Substitutions in a nanobody directed at a TipAS antibiotic-recognition domain

The binder covers a mostly helical surface of a TipAS antibiotic-recognition domain-containing protein from Bacillota, where aliphatic and aromatic side chains lie beside polar and charged ones. All structures and effects described here come from computational prediction and may not reflect real binding.

Target sequence: MQKEAKILWGHTDAWKEFEQKNAHTDAEQAGRQLMDILTSVGAMQTLAPDAPAVQEKIAALQNHITTHFYTCTGEILASLGQMYVQDDRFRKNIDKQCGEGAAEFIHRAIDIYCKKEE

Starting nanobody (123 residues): QVQLQESGGGLVQAGGSLRLSCAASGRTSYILTIGWFRQAPGKEREFVTAILLPGGKTNYADSVKGRFTISRDNAKNTAYLQMNSLKPEDTAVYYCAGRWFFLTSSEELYDYWGQGTQVTVSS

Computed backbone of the complex, before any changes:
């Protein structure tokens, strides 16, 4: 469908409008929504990382990435969680946006989530 | 540490094409998004395009949509900017930038920056 549409209308105003709307709106908005999920997990730091409410948000995180960006397997999700704590700049950005200690908490919650999938 | 290095800039006549490259090295797993920005003399730096490396989703500024195409080669940790139908208004220093997170047009949210490459489009 998308390849066919580009071939047929690649140089028309309709195709240019379609590309502009699709590429510009969906991807950036999906990123903001992803940060909202991470922020909601960071707001639950008084709970245990294996608490059902926390684990539901990790499942929502995985589903959101899969729906809007790429298939987020358990292995990819675990790698993302590890990345959040391995670089001080990643940890700093997540903690600044989602709450102090959030990067570590999210990482632990993801690890628990991914082990349950084994 | 992540290093970004642009290449492919130069002088081209209006209507021509150039292909820029942005090679990432170091801890490249910390980059989820590569973006391109440009700064014309006396103007503020502006967003051109970005690509989310996993999955390849893209954003384009309206001024370049239909003329510029961003792509990536994850095996080489490199993003490419194919610039077609160039106009004198495209003359600028082009910077690639890296971000730990998902796509954005907001330059202040990019963490890693290259040194820039000059693109000059003569009339």
């Amino acid at each position: 469908m998308q390849k066919e549409a580009k071939i047929l209308w690649g140089h028309t105003d309709a195709w240019k409008e379609f590309e502009q709307k699709n590429a510009h709106t969906d991807a950036e908005q999906a990123g903001r929504q992803l940060m909202d999920i991470l922020t909601s997990v960071g707001a639950m730091q008084t709970l245990a990382p294996d608490a059902p409410a926390v684990q539901e948000k990790i499942a929502a995180l995985q589903n959101h990435i899969t729906t809007h960006f790429y298939t987020c397997t358990g292995e990819i999700l675990a790698s993302l969680g590890q990345m959040y704590v391995q670089d001080d700049r990643f940890r700093k950005n997540i903690d600044k946006q989602c709450g102090e200690g959030a990067a570590e908490f999210i990482h632990r919650a993801i690890d628990i989530y991914c082990k349950k999938e084994e | 540490q992540v290093q970004l290095q642009e290449s492919g800039g130069g002088l081209v006549q209006a209507g021509g094409s150039l292909r820029l490259s942005c090679a990432a090295s170091g801890r490249t797993s910390y980059i989820l998004t590569i973006g391109w920005f440009r700064q014309a003399p006396g103007k503020e730096r502006e967003f051109v395009t970005a690509i989310l490396l996993p999955g390849g989703k893209t954003n384009y500024a309206d001024s370049v949509k239909g003329r510029f195409t961003i792509s990536r080669d994850n095996a080489k940790n490199t993003a490419y900017l194919q610039m077609n139908s160039l106009k004198p208004e495209d003359t600028a220093v082009y910077y690639c930038a890296g971000r730990w997170f998902f796509l954005t047009s907001s330059e202040e949210l990019y963490d890693y920056w290259g040194q820039g490459t000059q693109v000059t489009v003569s009339s």

Numbering runs sequentially along each chain and follows no antibody scheme. Substitutions are always in the binder, and each variant is compared with the parent, the best design so far.

The predicted effect of arginine 27 to serine (CDR1) with arginine 99 to serine (CDR3) is strongly favorable for binding. Neither arginine holds a steady contact, and of the serines only Ser99 grazes the target, at Phe90. The pose shifts, however: binder Tyr30 hydrogen-bonds to target Gln86, while binder Leu32 and Trp100 reach target Leu80 and Leu38. These gains seem to outweigh a lost hydrogen bond to target Glu28 and a lost salt bridge to target Arg89. This variant becomes the parent.

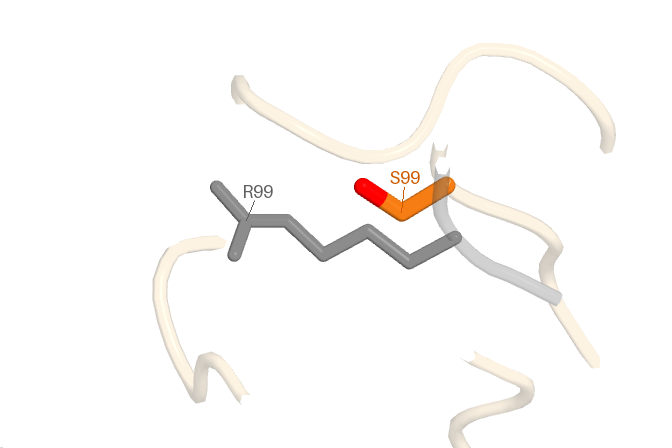
Arginine 99 to serine, with no target residue near enough to draw; close-ups show old side chains in gray, new ones in orange and target residues in blue. Throughout, dashed lines are the polar contacts of just the one model drawn; the text counts only contacts that most of the models share.

For leucine 32 to phenylalanine (CDR1) with serine 105 to aspartate (CDR3), the computed effect is strongly unfavorable, and no reliable pose emerges. In the parent, Leu32 rests against target Leu80 and Met83, and Ser105 hydrogen-bonds to target Glu28. The ring may crowd its site, or the aspartate may repel Glu28.

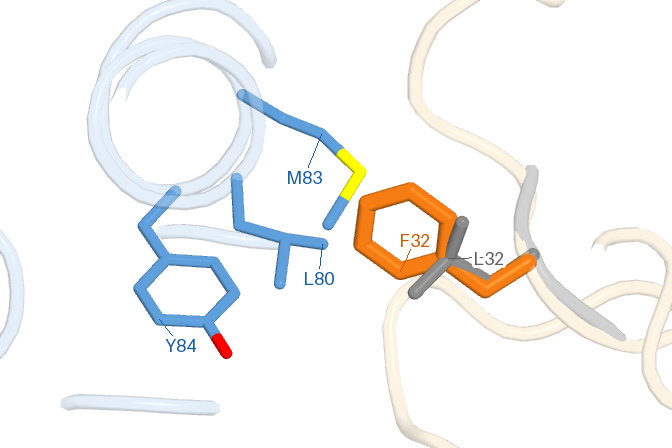
Leucine 32 to phenylalanine, overlaid on the parent's pose, with target Leu80, Met83 and Tyr84.

If the parent is edited by leucine 53 to methionine (CDR2) and leucine 103 to isoleucine (CDR3), it is predicted to bind more strongly. Met53 lies against target Trp9, whereas the leucine had no steady partner, and Ile103 keeps the contact with target Ala27. Added nonpolar packing is a plausible cause, though neither substitution is tested alone. Both are carried forward.

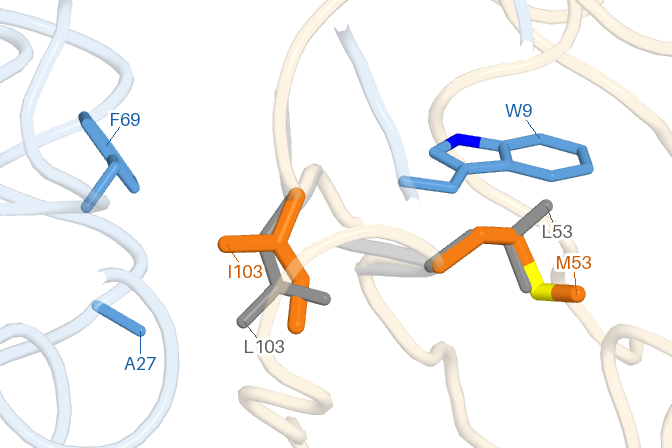
Leucine 53 to methionine and leucine 103 to isoleucine, with the old binder overlaid on the new pose, near target Trp9, Ala27 and Phe69.

Serine 105 to asparagine with aspartate 111 to methionine, both in CDR3, yields a much looser predicted binder that cannot be placed with confidence. The parent's Asp111 sits against target Arg89, Phe90 and Asn93, hydrogen-bonding to Asn93 and, through the backbone, to Arg89. Methionine cannot replace its polar side chain, and asparagine may disturb the bonding to target Glu28.

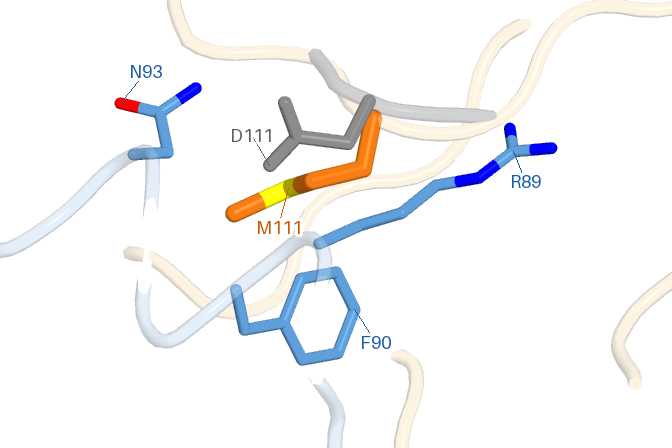
Aspartate 111 to methionine, overlaid on the parent's pose, with target Arg89, Phe90 and Asn93.

The expected effect of lysine 57 to tryptophan (CDR2) with tyrosine 112 to phenylalanine (CDR3) is strongly unfavorable, leaving the pose uncertain. Lys57 lies along target Phe18, Ala27 and Phe69, where a rigid indole may not fit. Phenylalanine, meanwhile, lacks the hydroxyl with which Tyr112 probably bonds to target Asp87.

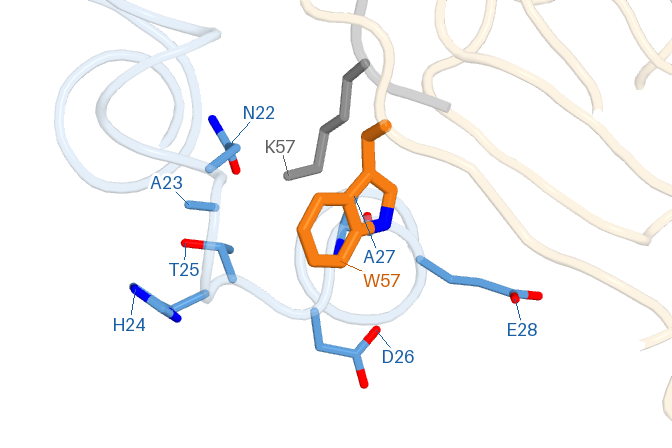
Lysine 57 to tryptophan beside target residues Asn22 through Glu28.

For threonine 58 to tryptophan (CDR2) with isoleucine 103 to leucine, the predicted effect is a large loss of binding. Trp58 only brushes target Asn22 and Ala27, and position 103 goes from packing against Ala27 to skimming it and Gly31. Binder Lys57, Asn59 and Asp111 also lose contacts, suggesting a wider disturbance.

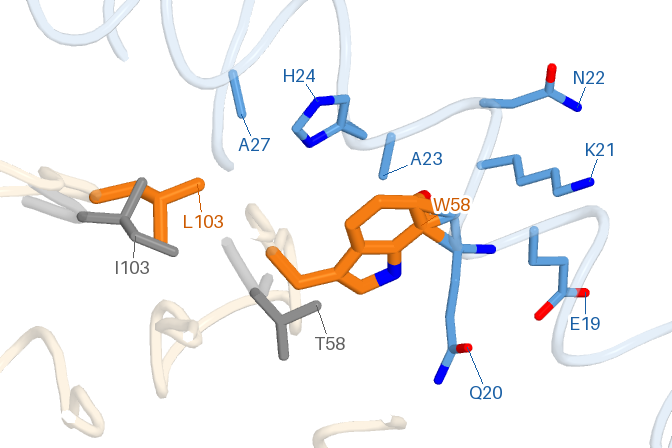
Threonine 58 to tryptophan and isoleucine 103 to leucine, with target Glu19 through His24 and Ala27.

If the parent is edited by proline 54 to lysine (CDR2), it is expected to bind more strongly. The position keeps target Tyr70 and exchanges Trp9 for Ile76. No salt bridge appears, so the benefit may come from the long aliphatic stem of lysine or from a freer backbone. This variant becomes the parent.

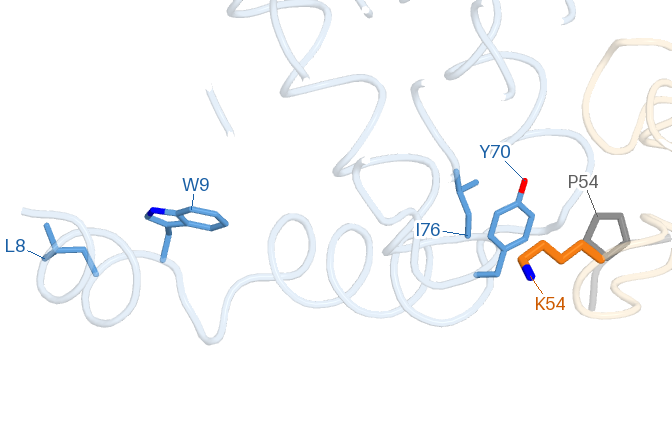
Proline 54 to lysine among target Leu8, Trp9, Tyr70 and Ile76.

Lysine 54 to tyrosine with tryptophan 100 to leucine (CDR3) gives far weaker modelled binding and no dependable pose. The parent's Trp100 spans target Met35, Leu38, Tyr84, Phe90, Asn93 and Ile94. Leucine is probably too small for this largely hydrophobic site, although Tyr54 may share responsibility.

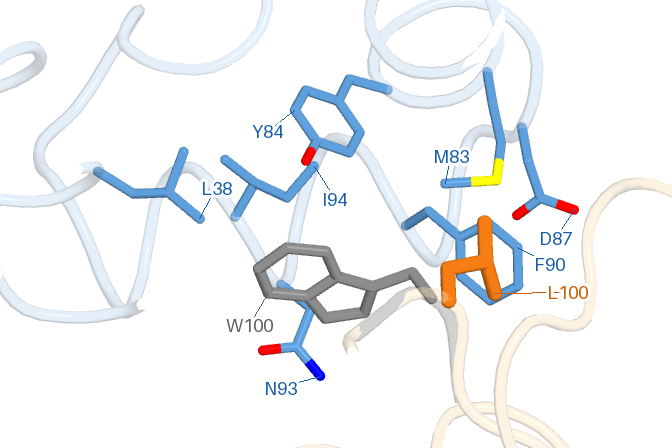
Tryptophan 100 to leucine, overlaid on the parent's pose, with target Leu38, Met83, Tyr84, Asp87, Phe90, Asn93 and Ile94.

The computed effect of serine 99 to arginine with isoleucine 103 to leucine is unfavorable. Arg99 finds no steady partner, and Leu103 makes only glancing contacts. Binder Tyr30 loses its bond to target Gln86, and binder Leu32 leaves target Leu80. This partly reverses the first variant's shift, hinting that a small residue at 99 lets CDR1 settle, though the pairing prevents firm attribution.

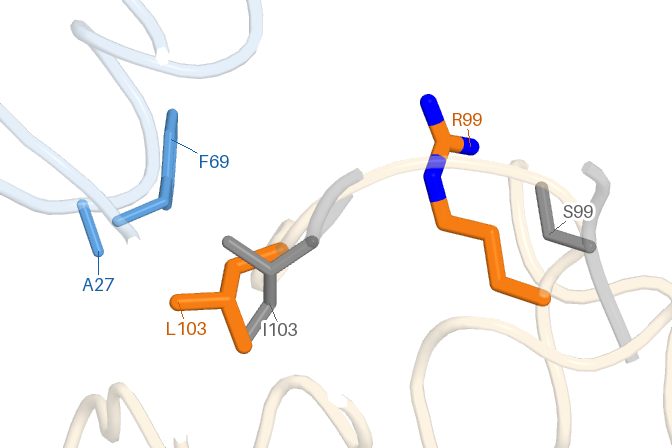
Serine 99 to arginine and isoleucine 103 to leucine, with target Ala27 and Phe69.

For phenylalanine 101 to leucine (CDR3) with isoleucine 103 to valine, the expected effect on binding is strongly unfavorable. Phe101 covers target Gly31, Leu34, Met35 and Leu38, whereas leucine retains only Leu34. Val103 still meets target Ala27. Shrinking both side chains probably leaves this nonpolar surface underfilled.

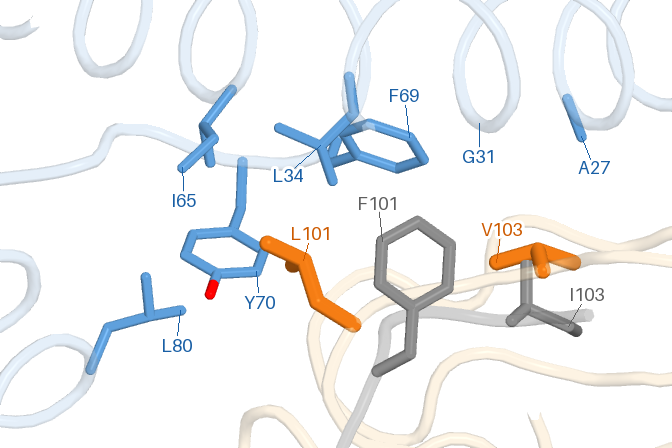
Phenylalanine 101 to leucine and isoleucine 103 to valine, with target residues including Ala27, Gly31, Leu34 and Phe69.

If the parent is edited by tyrosine 30 to arginine (CDR1) and serine 105 to aspartate, it is predicted to bind far less strongly, without a well-defined pose. Tyr30 lies against target Met83, Gln86, Asp87 and Phe90 and hydrogen-bonds to Gln86. Arginine gives up that aromatic packing, and Asp105 again risks repelling target Glu28.

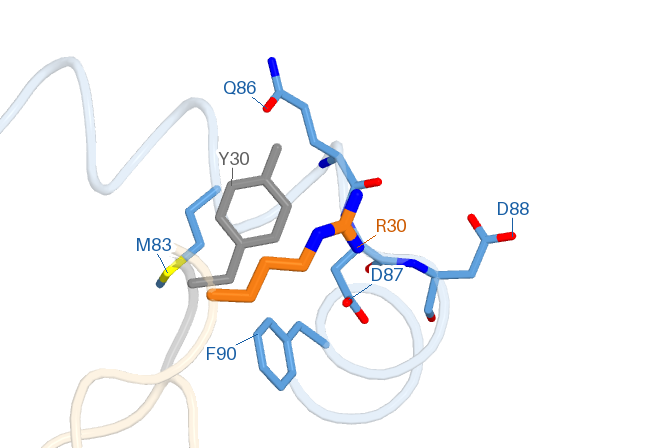
Tyrosine 30 to arginine, overlaid on the parent's pose, with target Met83, Gln86, Asp87, Asp88 and Phe90.

Phenylalanine 101 to leucine, applied alone, yields a looser predicted binder. The leucine keeps only target Met35, while binder Trp100 loses target Asn93 and binder Leu109 loses Met35. In this parent, the ring appears both to cover the helix and to support neighboring CDR3 contacts.

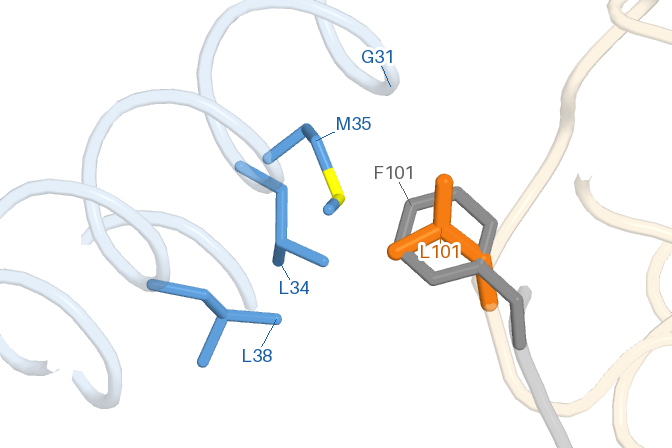
Phenylalanine 101 to leucine against target Gly31, Leu34, Met35 and Leu38.

The modelled effect of serine 27 to arginine with leucine 32 to valine is favorable for binding. Arg27 just reaches target Gln86, and Val32 touches target Leu80 and Met83 more lightly than leucine did. Binder Trp100 gains Met83, perhaps using the freed space, but binder Tyr30 loses target Phe90 and Ser105 loses its backbone bond to target Glu28. These mixed changes do not clearly explain the gain. Both substitutions are carried forward.

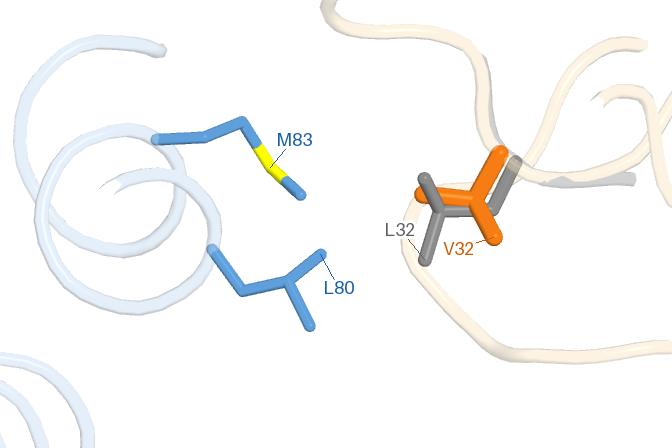
Leucine 32 to valine beside target Leu80 and Met83.

For phenylalanine 101 to leucine with leucine 109 to methionine (CDR3), the predicted effect is roughly neutral. Leu101 again retains only target Met35, and Met109 meets Met35 and Gln97 as leucine did. Binder Ser105 regains its backbone bond to target Glu28. That bond, the methionine or the newer parent could offset the missing ring. The parent is retained.

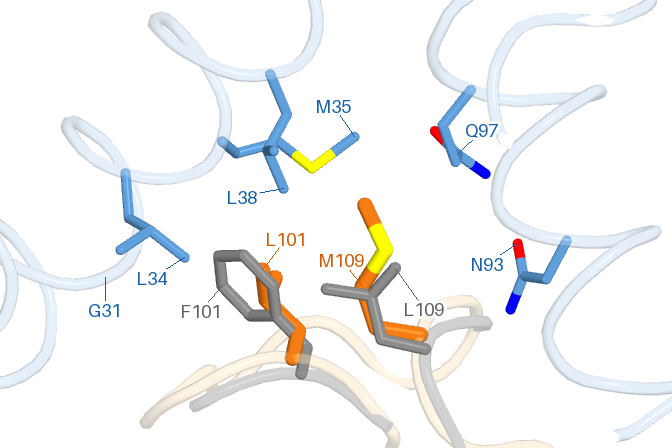
Phenylalanine 101 to leucine and leucine 109 to methionine, with target Gly31, Leu34, Met35, Leu38, Asn93 and Gln97.

If the parent is edited by serine 99 to histidine and phenylalanine 102 to glycine (CDR3), it is expected to bind much less strongly, and its placement becomes unreliable. Phe102 nestles among target Leu34, Ile65, Phe69, Tyr70 and Leu80. Glycine would empty that pocket and loosen the loop, while histidine may be too bulky beside target Phe90.

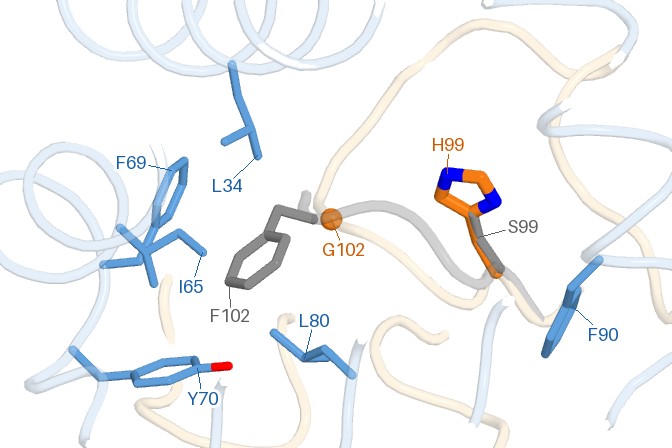
Serine 99 to histidine and phenylalanine 102 to glycine, overlaid on the parent's pose, with target Leu34, Ile65, Phe69, Tyr70, Leu80 and Phe90.

Tryptophan 100 to tyrosine yields a far looser predicted binder. Tyrosine hydrogen-bonds to target Asp87 and keeps Phe90 but abandons the rest of the tryptophan site. Binder Phe101 moves from target Gly31 and Leu34 toward Phe90, Asn93 and Ile94. The new bond apparently cannot replace the broad packing of the indole.

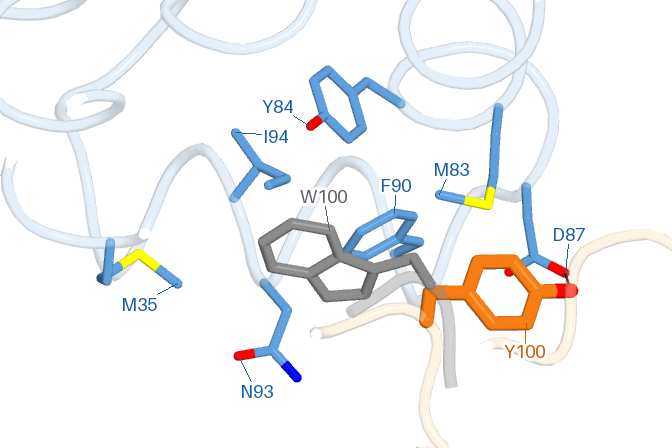
Tryptophan 100 to tyrosine, with target Met35, Met83, Tyr84, Asp87, Phe90, Asn93 and Ile94.

The best design overall carries Val32, Met53, Lys54, Ser99 and Ile103, with the original Arg27 restored. It is predicted to bind far better than the starting nanobody, through a confidently modelled interface.

Final sequence: QVQLQESGGGLVQAGGSLRLSCAASGRTSYIVTIGWFRQAPGKEREFVTAILMKGGKTNYADSVKGRFTISRDNAKNTAYLQMNSLKPEDTAVYYCAGSWFFITSSEELYDYWGQGTQVTVSS

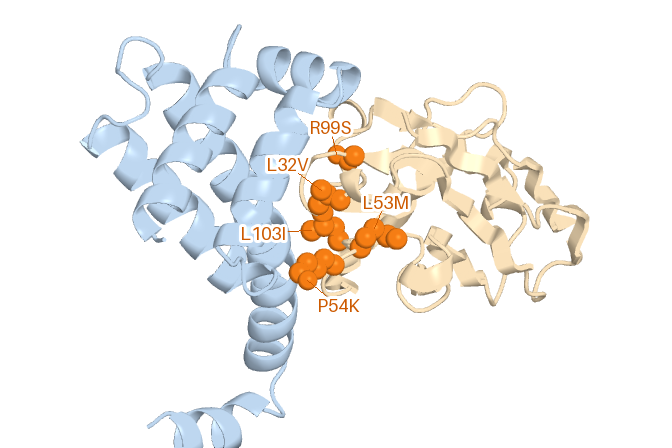
The final complex, with the target in pale blue, the binder in pale orange and side chains that differ from the start as orange spheres.

For this target, the predictions favor an aromatic CDR3 core: Trp100 in the site around target Met35, Leu38 and Phe90, Phe101 along the helix bearing Leu34, and Phe102 in the pocket by Ile65 and Phe69. Single substitutions support tryptophan at 100 most clearly, while the advantage of Phe101 depends on context. In CDR2, they favor lysine over proline at 54, against target Tyr70 and Ile76.

The remaining preferences rest on paired substitutions and are less certain. They include a small residue at 99, valine at 32, methionine at 53 and isoleucine at 103. At the polar rim, the better designs keep binder Tyr30, Ser105, Asp111 and Tyr112, hydrogen-bond partners for target Gln86, Glu28, Asn93 and Asp87, respectively. The predictions argue against shrinking the core aromatics, adding bulky rings at 32, 54, 57 or 58, placing an acid at 105, or stripping polar groups from the rim.